The target is a uroporphyrinogen decarboxylase (URO-D) domain-containing protein from Chloroflexota, and the starting design is a 69-residue minibinder. All structures and outcomes here are computed predictions, and none has been tested by experiment.

Target sequence: MISPTIFENFVAPYDADLIAAAHEAGQRIVYHTCGGMMPILETIAAMQPDAMETFTPKAMGGDVRLAEAKRRIGDKVCMIGSFDQFHNFMNCSEADTRAAVRRAFADAGEGGGFILSPSDHFFDADPTLIAAFADEARACVYN

Starting binder sequence: GVSVEVIRKGDNLTFIIEYNDIPVAVGVMKDKDDDVFLAFFYDEDDEPVAVEIDKDGEVSPALYLSYSV

The two are predicted to dock like this:
């Protein structure tokens, strides 16, 4: 993990230029990062990607507080990720999976621009819980 | 391949995104705010996939840029 100052001075200017080039070519672009996101949220948003990914929660070793991230940058970028598949797609009840979906949409669904997806691959997951994840999203209503 | 179910609920569009009939992401957007919806997920070979999805559920490729700490 590099410091926010190093990211701001030595990474962000070059990645912002790449994003601008993508936009000049008529392309949309997702900016992926892992590790500590909270100190650099606004720095990434200022690069103007169309979406940011992964928003790894603390239970998976990340630093993200999803509702706070939504408040800080949710009106500037689409937010993708945040679902803890390790704890909510295996070794838990269907009710646990559904509650995790509801919590994520309560934290970040308002105003739209939010995609709930696993932070890593999940092909070892329980198919019943994957189905519950999708079914709960169908039932959620946010205004 | 990628398939998308689009569900309208008031001012919101809910998207259920499947890859090879497996749900990989779900999302919400305001009907008025965006012309396209961006999604990101990993395929069965752990390769990242970024796509654009329009309001009718039509899918096209998107770019991604990765920085790892």
């Amino acid at each position: 993990m590099i410091s926010p100052t190093i990211f701001e001075n030595f990474v962000a200017p070059y990645d912002a230029d790449l994003i601008a080039a993508a936009h000049e070519a008529g392309q949309r672009i997702v900016y992926h990062t892992c590790g500590g996101m909270m100190p650099i949220l606004e720095t990434i948003a200022a690069m103007q990607p169309d979406a940011m990914e992964t928003f790894t929660p603390k239970a998976m070793g990340g630093d993200v507080r999803l509702a706070e991230a939504k408040r800080r940058i949710g009106d500037k970028v689409c937010m993708i990720g945040s679902f803890d598949q390790f704890h909510n797609f295996m070794n838990c009840s269907e009710a646990d999976t559904r509650a995790a979906v509801r919590r994520a949409f309560a934290d970040a669904g308002e105003g739209g621009g939010f995609i709930l997806s696993p932070s890593d691959h999940f092909f070892d997951a329980d198919p019943t819980l994957i189905a519950a994840f999708a079914d709960e999203a169908r039932a959620c209503v946010y205004n | 391949g990628v398939s998308v179910e689009v569900i309208r609920k008031g001012d919101n569009l809910t998207f259920i995104i499947e890859y090879n009939d497996i749900p990989v992401a779900v999302g919400v957007m305001k009907d008025k705010d965006d012309d396209v919806f961006l999604a990101f997920f990993y395929d069965e070979d752990d390769e990242p996939v970024a796509v654009e999805i329009d309001k009718d559920g039509e899918v096209s490729p998107a770019l991604y840029l990765s920085y790892s700490v």

The binder pairs two of its strands with the target's backbone. In its third strand, Val26 and Val28 hydrogen-bond to target Gly113, Phe114 and Leu116, while their side chains meet target Phe105. Its seventh strand and the following loop run along target Arg28 to His32, using Leu63, Leu65 and Tyr67. The binder's fourth strand lies across target Ile80 and Ile115, and its Glu5, Ile7, Lys9 and Ile16 gather around target Arg138. Each design below is made from the parent sequence, meaning the best one so far.

Design 1 combines Val26→Trp, Lys30→Ala and Leu65→Ser, and is predicted to bind more loosely than the parent sequence. Trp26 keeps valine's contacts and also reaches target Val101 and Cys140. However, Ser65 gives up target Asp15, Leu18 and Tyr31, and Ala30 only grazes target Gly111. The lost packing may outweigh anything the tryptophan adds.

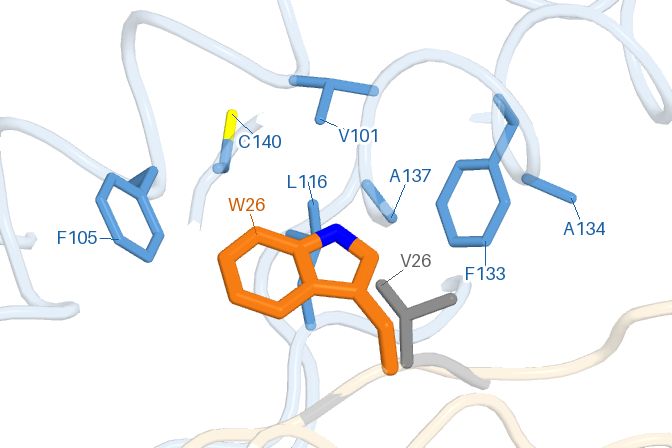
Val26→Trp near target Phe105, Phe133 and Cys140, with the old side chain gray, the new one orange and target residues blue. Here and below, any dashes link polar atoms that lie close in one sampled model; the text counts only contacts that most of the models share.

Were the binder to take on Lys30→Ser, Asp46→Gln, Glu52→Tyr and Tyr67→Asn, as in design 2, the expected result would be about the same binding. Asn67 trades the ring's packing against target Ile2, Phe7, Val11 and Tyr31 for a hydrogen bond to target Asp15, keeping its backbone bonds. Gln46 settles against target His121. Gains and losses may cancel, and the parent sequence stays.

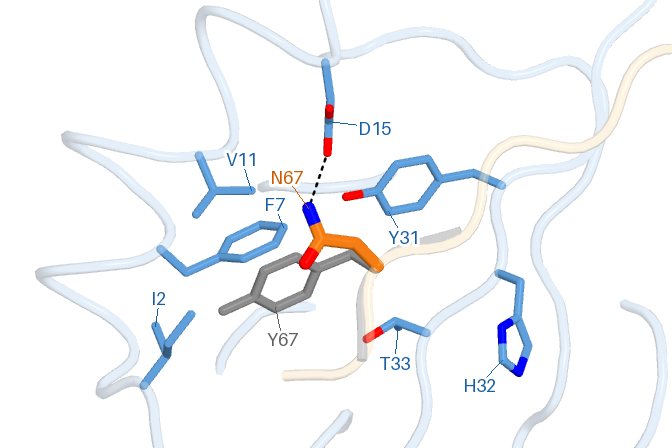
Tyr67→Asn with target Phe7, Val11, Asp15 and Tyr31.

When you put Pro23→Gln and Phe40→Tyr into the binder for design 3, predicted affinity falls. Tyr40 keeps its packing and adds a hydrogen bond to target Glu53, but Gln23 loses proline's hold on target Ile130 and Ala134. That nonpolar helix surface probably suits a compact ring better than a flexible polar chain.

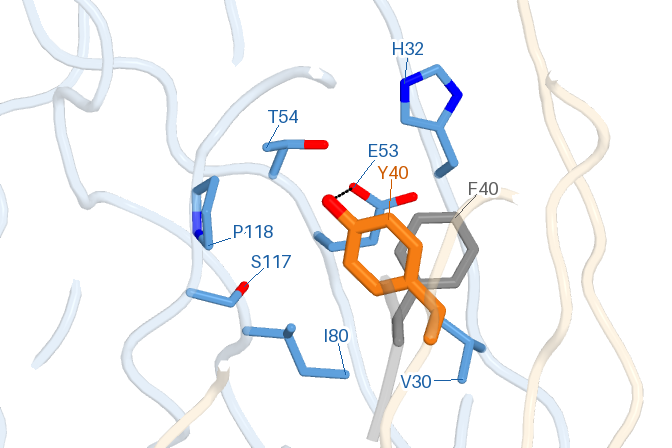
Phe40→Tyr with target Glu53 and Ile80.

In design 4, Ile7→Leu, Lys9→Asp, Tyr64→Met and Tyr67→Met produce roughly equivalent modelled binding, and are not kept. Asp9 loses lysine's hydrogen bonds to the backbone of target Arg138 and Cys140. Met67 still covers target Val11 and Tyr31, and both it and binder Val69 gain backbone bonds to target Cys34, which may compensate.

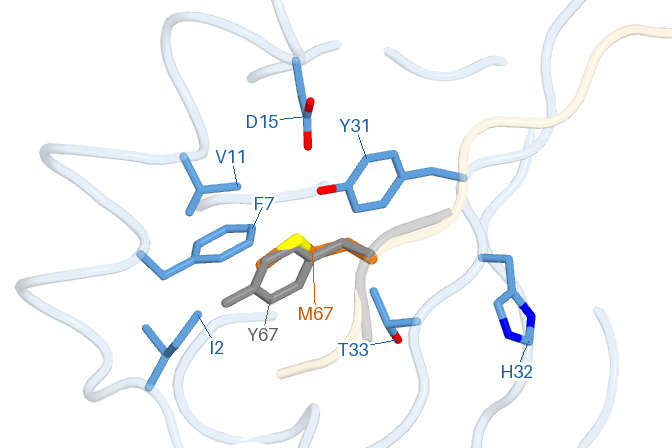
Tyr67→Met with target Val11, Tyr31 and His32.

With Ala39→Tyr, Phe40→Lys and Ser66→Leu, design 5 is predicted to improve binding. Where alanine hardly reached the target, Tyr39 lies against its Ile80, Ile115 and Ser117 and hydrogen-bonds to that serine. Lys40 gives up the phenyl ring's packing, and Leu66 stays on target His32. Filling the space at position 39 is a plausible cause, though it is not tested alone. All three mutations enter the parent sequence.

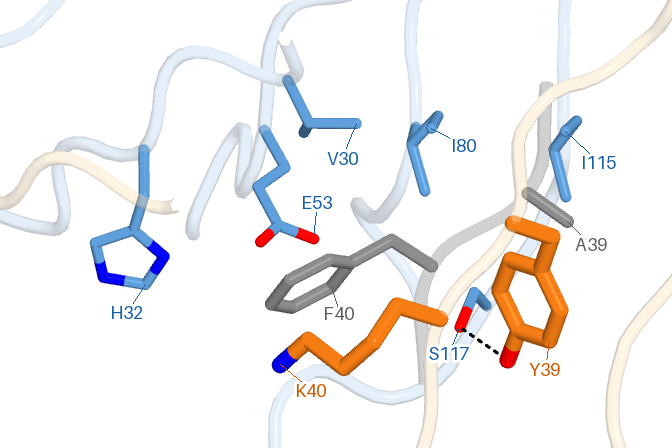
Ala39→Tyr and Phe40→Lys with target Glu53, Ile80, Ile115 and Ser117.

Put Ala25→Glu and Lys30→Asp into this new parent for design 6, and computed affinity falls steeply. Glu25 hydrogen-bonds to target Ser117, while binder Tyr39 loses both that serine and target Ile80, suggesting that the two side chains compete for room. Asp30 also drops the bond that lysine makes in this parent to the backbone of target Asn143.

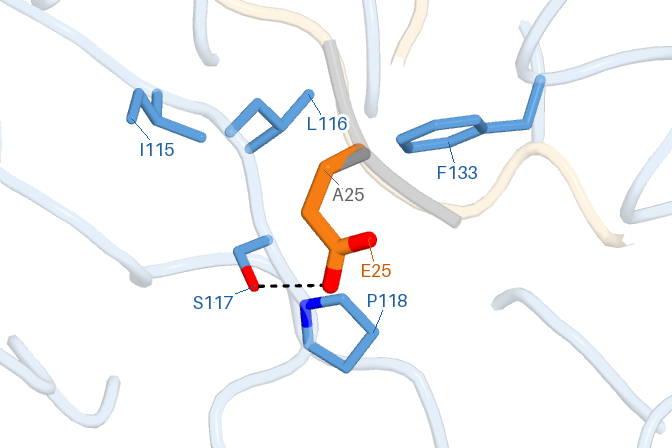
Ala25→Glu with target Ile115, Ser117 and Pro118.

Design 7 carries Ala25→Trp, Met29→Tyr and Ser68→Gln, which give far looser predicted binding. The binder cannot be placed reliably, so there are no new contacts to read. Ala25 sits against target Ser117 beside the paired backbones, where an indole may simply not fit.

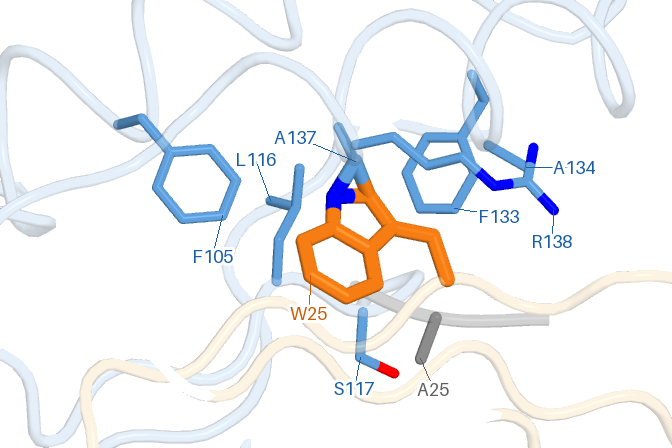
Ala25→Trp with target Leu116, Ser117 and Phe133.

Were the binder to adopt Glu5→Lys, Ile16→Tyr and Lys30→Thr, as design 8 does, a large loss of binding would be expected. Reversing the charge at position 5 removes the salt bridge to target Arg138. Tyr16 still touches that arginine, but binder Ile7 and Lys9 let go of it, so the whole cluster appears disturbed.

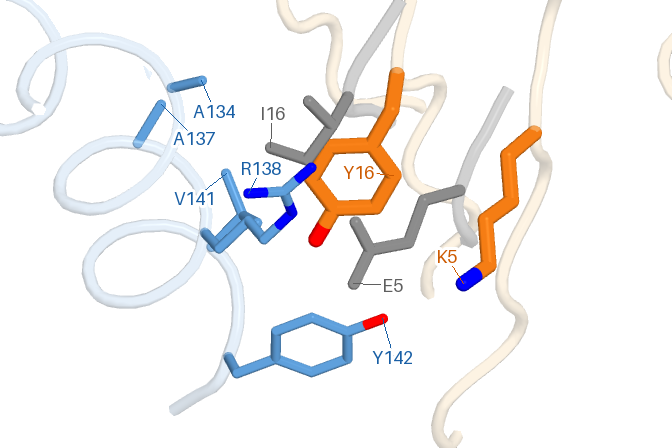
Ile16→Tyr and Glu5→Lys with target Arg138, Val141 and Tyr142.

When you introduce Glu5→Tyr, Val26→Met and Gly27→Gln in design 9, predicted affinity drops sharply. No dependable bound arrangement emerges to explain why. Tyrosine cannot replace the charge facing target Arg138, and a side chain at binder position 27 might crowd target Phe114 and Ile115.

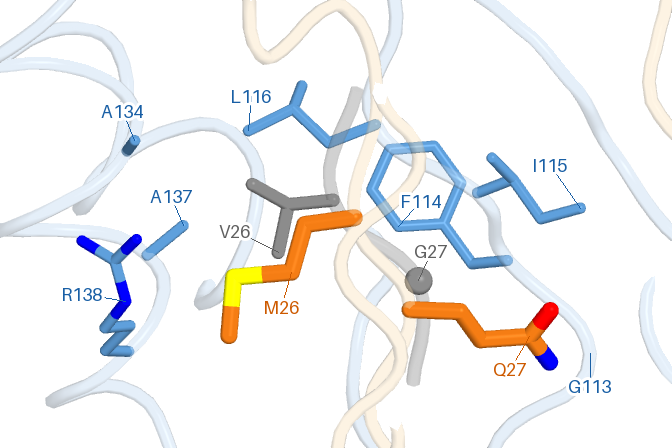
Val26→Met and Gly27→Gln with target Phe114, Ile115 and Leu116.

Pro23→Lys and Val36→Leu, in design 10, produce much looser modelled binding than the parent sequence. Leu36 rests on target Arg28 just as valine does. Lys23 leaves target Ile130 and brings a positive charge close to target Arg138. Both replacements of Pro23 thus shed nonpolar contact, and lysine probably adds repulsion.

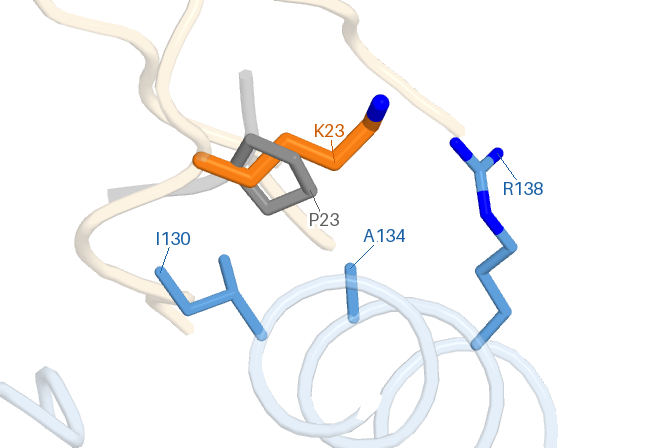
Pro23→Lys with target Ile130, Ala134 and Arg138.

Giving the binder Ile16→Trp and Ser68→Asn in design 11 leads to a large predicted loss of binding. Position 68 hardly meets the target before or after. Trp16 gains target Ala134, but binder Glu5, Ile7 and Lys9 all lose their contacts with target Arg138. As with Tyr16, a bulky ring seems to displace its neighbours.

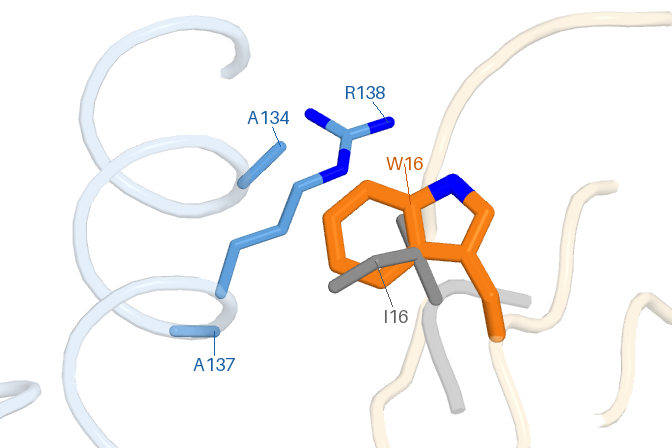
Ile16→Trp with target Ala134, Ala137 and Arg138.

When you put Phe37→Leu and Leu66→Ser into design 12, computed affinity rises. Leu37 keeps target Ile115 and exchanges target Cys78 for Gly113, while binder Ile17 and Val26 gain packing on target Ile115 and Leu116, respectively. The restored Ser66 hydrogen-bonds to target His32. Closer seating around the smaller leucine, the polar bond or both could be responsible, and both mutations are carried forward.

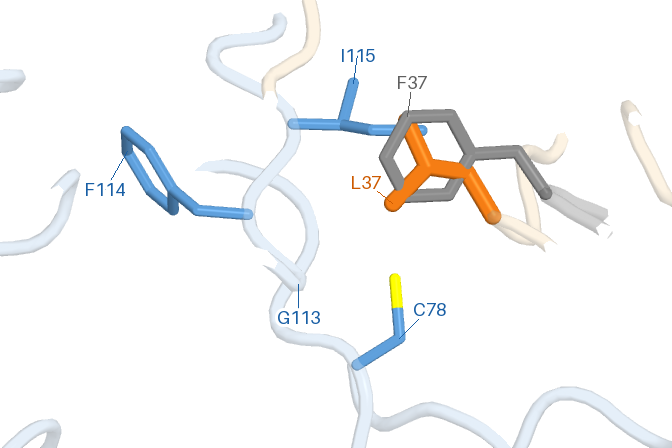
Phe37→Leu with target Cys78, Gly113 and Ile115.

Design 13 pairs Leu13→Tyr with Tyr39→Arg and is predicted to bind more loosely than this updated parent. Position 13 keeps its backbone bond to target Tyr142. Arg39 forms a salt bridge with target Glu53 but abandons target Ile80 and Ile115, and the charge pair may not repay the loss of hydrophobic cover.

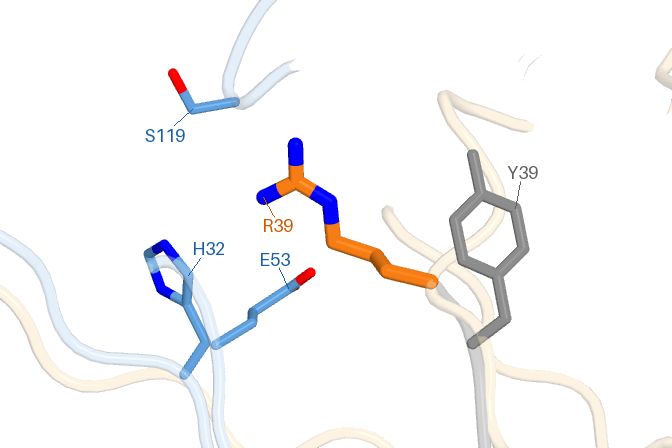
Tyr39→Arg with target His32, Glu53 and Ser119, the old binder overlaid on the new pose.

Were the binder to take on Lys9→Leu and Ser66→Leu, as in design 14, modelled binding would weaken. Leu9 cannot make lysine's hydrogen bonds to the backbone of target Arg138 and Cys140, and Leu66 touches target His32 without bonding to it. Either loss may matter, although design 4 tolerates the first and design 5 includes Leu66.

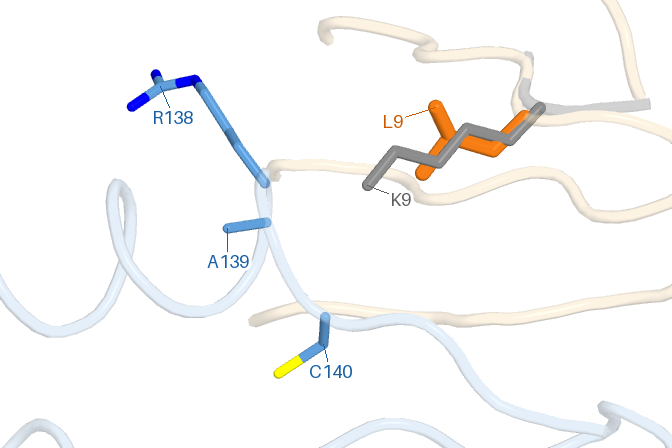
Lys9→Leu with target Arg138, Ala139 and Cys140.

Put Ala25→Leu, Leu38→Trp, Tyr39→Trp and Lys40→His into design 15, and predicted affinity falls a long way. Trp38 loses target Asp50 and Ala51, and Trp39 finds no lasting contact. His40 makes a hydrogen bond to target Glu53 where the parent's lysine now has a salt bridge. Leu25 stays on target Ser117. Together, these bulkier residues probably keep the sheet from seating.

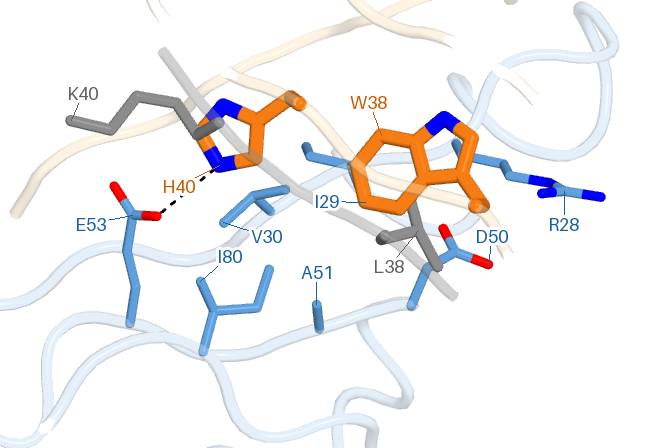
Leu38→Trp and Lys40→His with target Arg28, Val30, Asp50 and Glu53.

In design 16, Tyr42→Arg and Leu65→Val produce looser computed binding. Arg42 largely leaves target His121. Val65 retains only target Ile29, losing Asp15, Leu18 and Tyr31 along with the backbone bonds to target Val30 and His32. Like serine, valine seems too short to span the gap between the target's strand and helix.

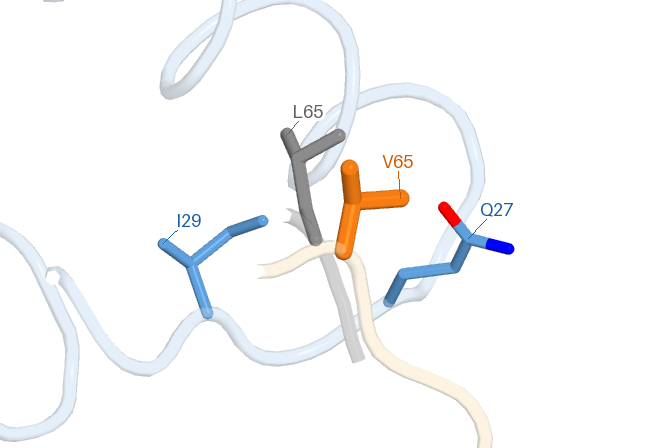
Leu65→Val with target Gln27 and Ile29, the old binder overlaid on the new pose.

With Ile16→Glu, Val28→Leu, Leu38→Phe and Leu63→Phe, design 17 is expected to bind less well. Glu16 gains a salt bridge to target Arg138, but binder Glu5 loses its own. Leu28 keeps its backbone pairing yet no longer packs against target Phe105, Gly109, Phe114 or Tyr142. Both phenylalanines preserve the old contacts, which points tentatively to positions 16 and 28.

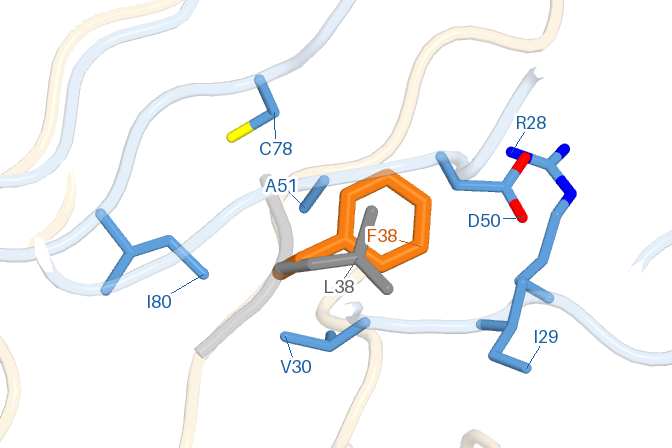
Leu38→Phe with target Arg28, Val30, Ala51 and Cys78.

When you put Val2→Ile, Ile22→Val, Asp33→Asn and Leu63→Lys into design 18, predicted affinity rises. Asn33 hydrogen-bonds to the backbone of target Gly111, perhaps because its amide can donate a hydrogen where aspartate cannot. Lys63 loses target Ala22 but keeps its backbone pairing and its packing on target Gln27 and Ile29. Val22 still meets target Ile130, and Ile2 stays off the interface. No mutation can be singled out, and all four join the parent sequence.

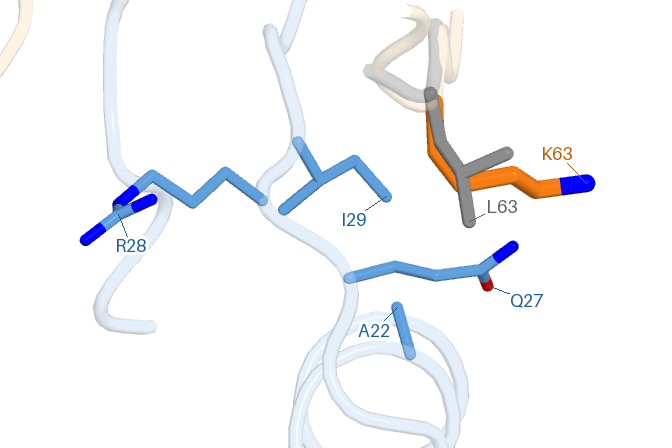
Leu63→Lys with target Ala22, Gln27, Arg28 and Ile29.

Leu38→Glu, Tyr42→Asn and Leu65→Tyr, in design 19, produce far looser predicted binding. Glu38 gains a salt bridge to target Arg28 at the cost of target Val30 and Ala51, and Asn42 scarcely reaches target His121. Tyr65 touches target Leu18 and Tyr31 but loses both backbone bonds, suggesting that the ring is too large for the strands to stay paired.

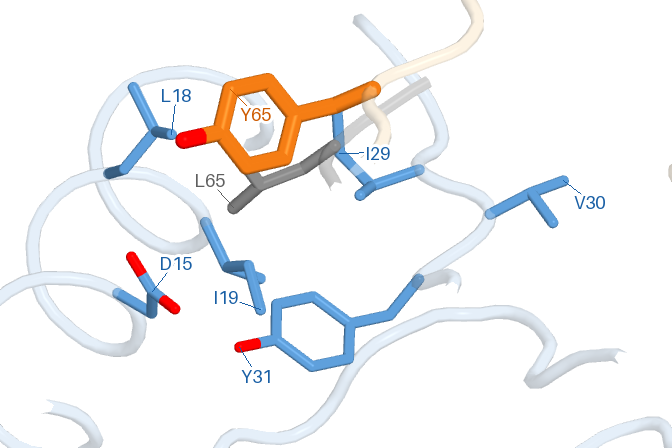
Leu65→Tyr with target Leu18, Ile29, Val30 and Tyr31.

The best design overall is design 18, which has a confidently modelled interface and is predicted to bind far better than the start. It carries Val2→Ile, Ile22→Val, Asp33→Asn, Phe37→Leu, Ala39→Tyr, Phe40→Lys and Leu63→Lys.

Final binder sequence: GISVEVIRKGDNLTFIIEYNDVPVAVGVMKDKNDDVLLYKFYDEDDEPVAVEIDKDGEVSPAKYLSYSV

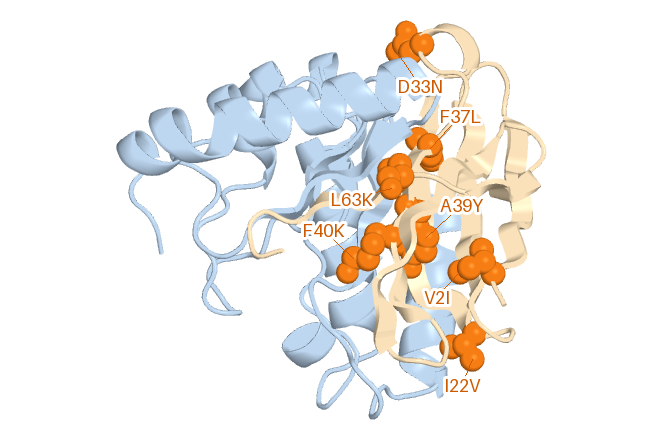
The whole final complex, with the target pale blue, the binder pale orange and side chains that differ from the start as orange spheres.

For this target, the predictions favor a binder that preserves two stretches of backbone pairing, one through its residues 26 and 28 and the other through 63, 65 and 67. Because mutations come in groups, the preference at each position is an inference. The first stretch appears to need small or compact side chains, as in Pro23, Ala25, Val26, Gly27 and Val28. In the second, Leu65 fares better than shorter or aromatic replacements, whereas positions 63 and 67 tolerate quite different chemistry while their backbone bonds hold.

On the binder's fourth strand, the predictions favor leucines at 37 and 38 and tyrosine at 39 over the nonpolar surface around target Val30 and Ile115, with Lys40 facing target Glu53 and Tyr42 against target His121. Target Arg138 is best served by an acid at binder position 5 and aliphatic residues at 7 and 16. Binder Lys9, Lys30, Asn33 and Ser66 supply hydrogen bonds that may add support. The changes to avoid are bulk at binder positions 16 and 25, an added positive charge beside target Arg138, and new salt bridges that come at the cost of hydrophobic packing.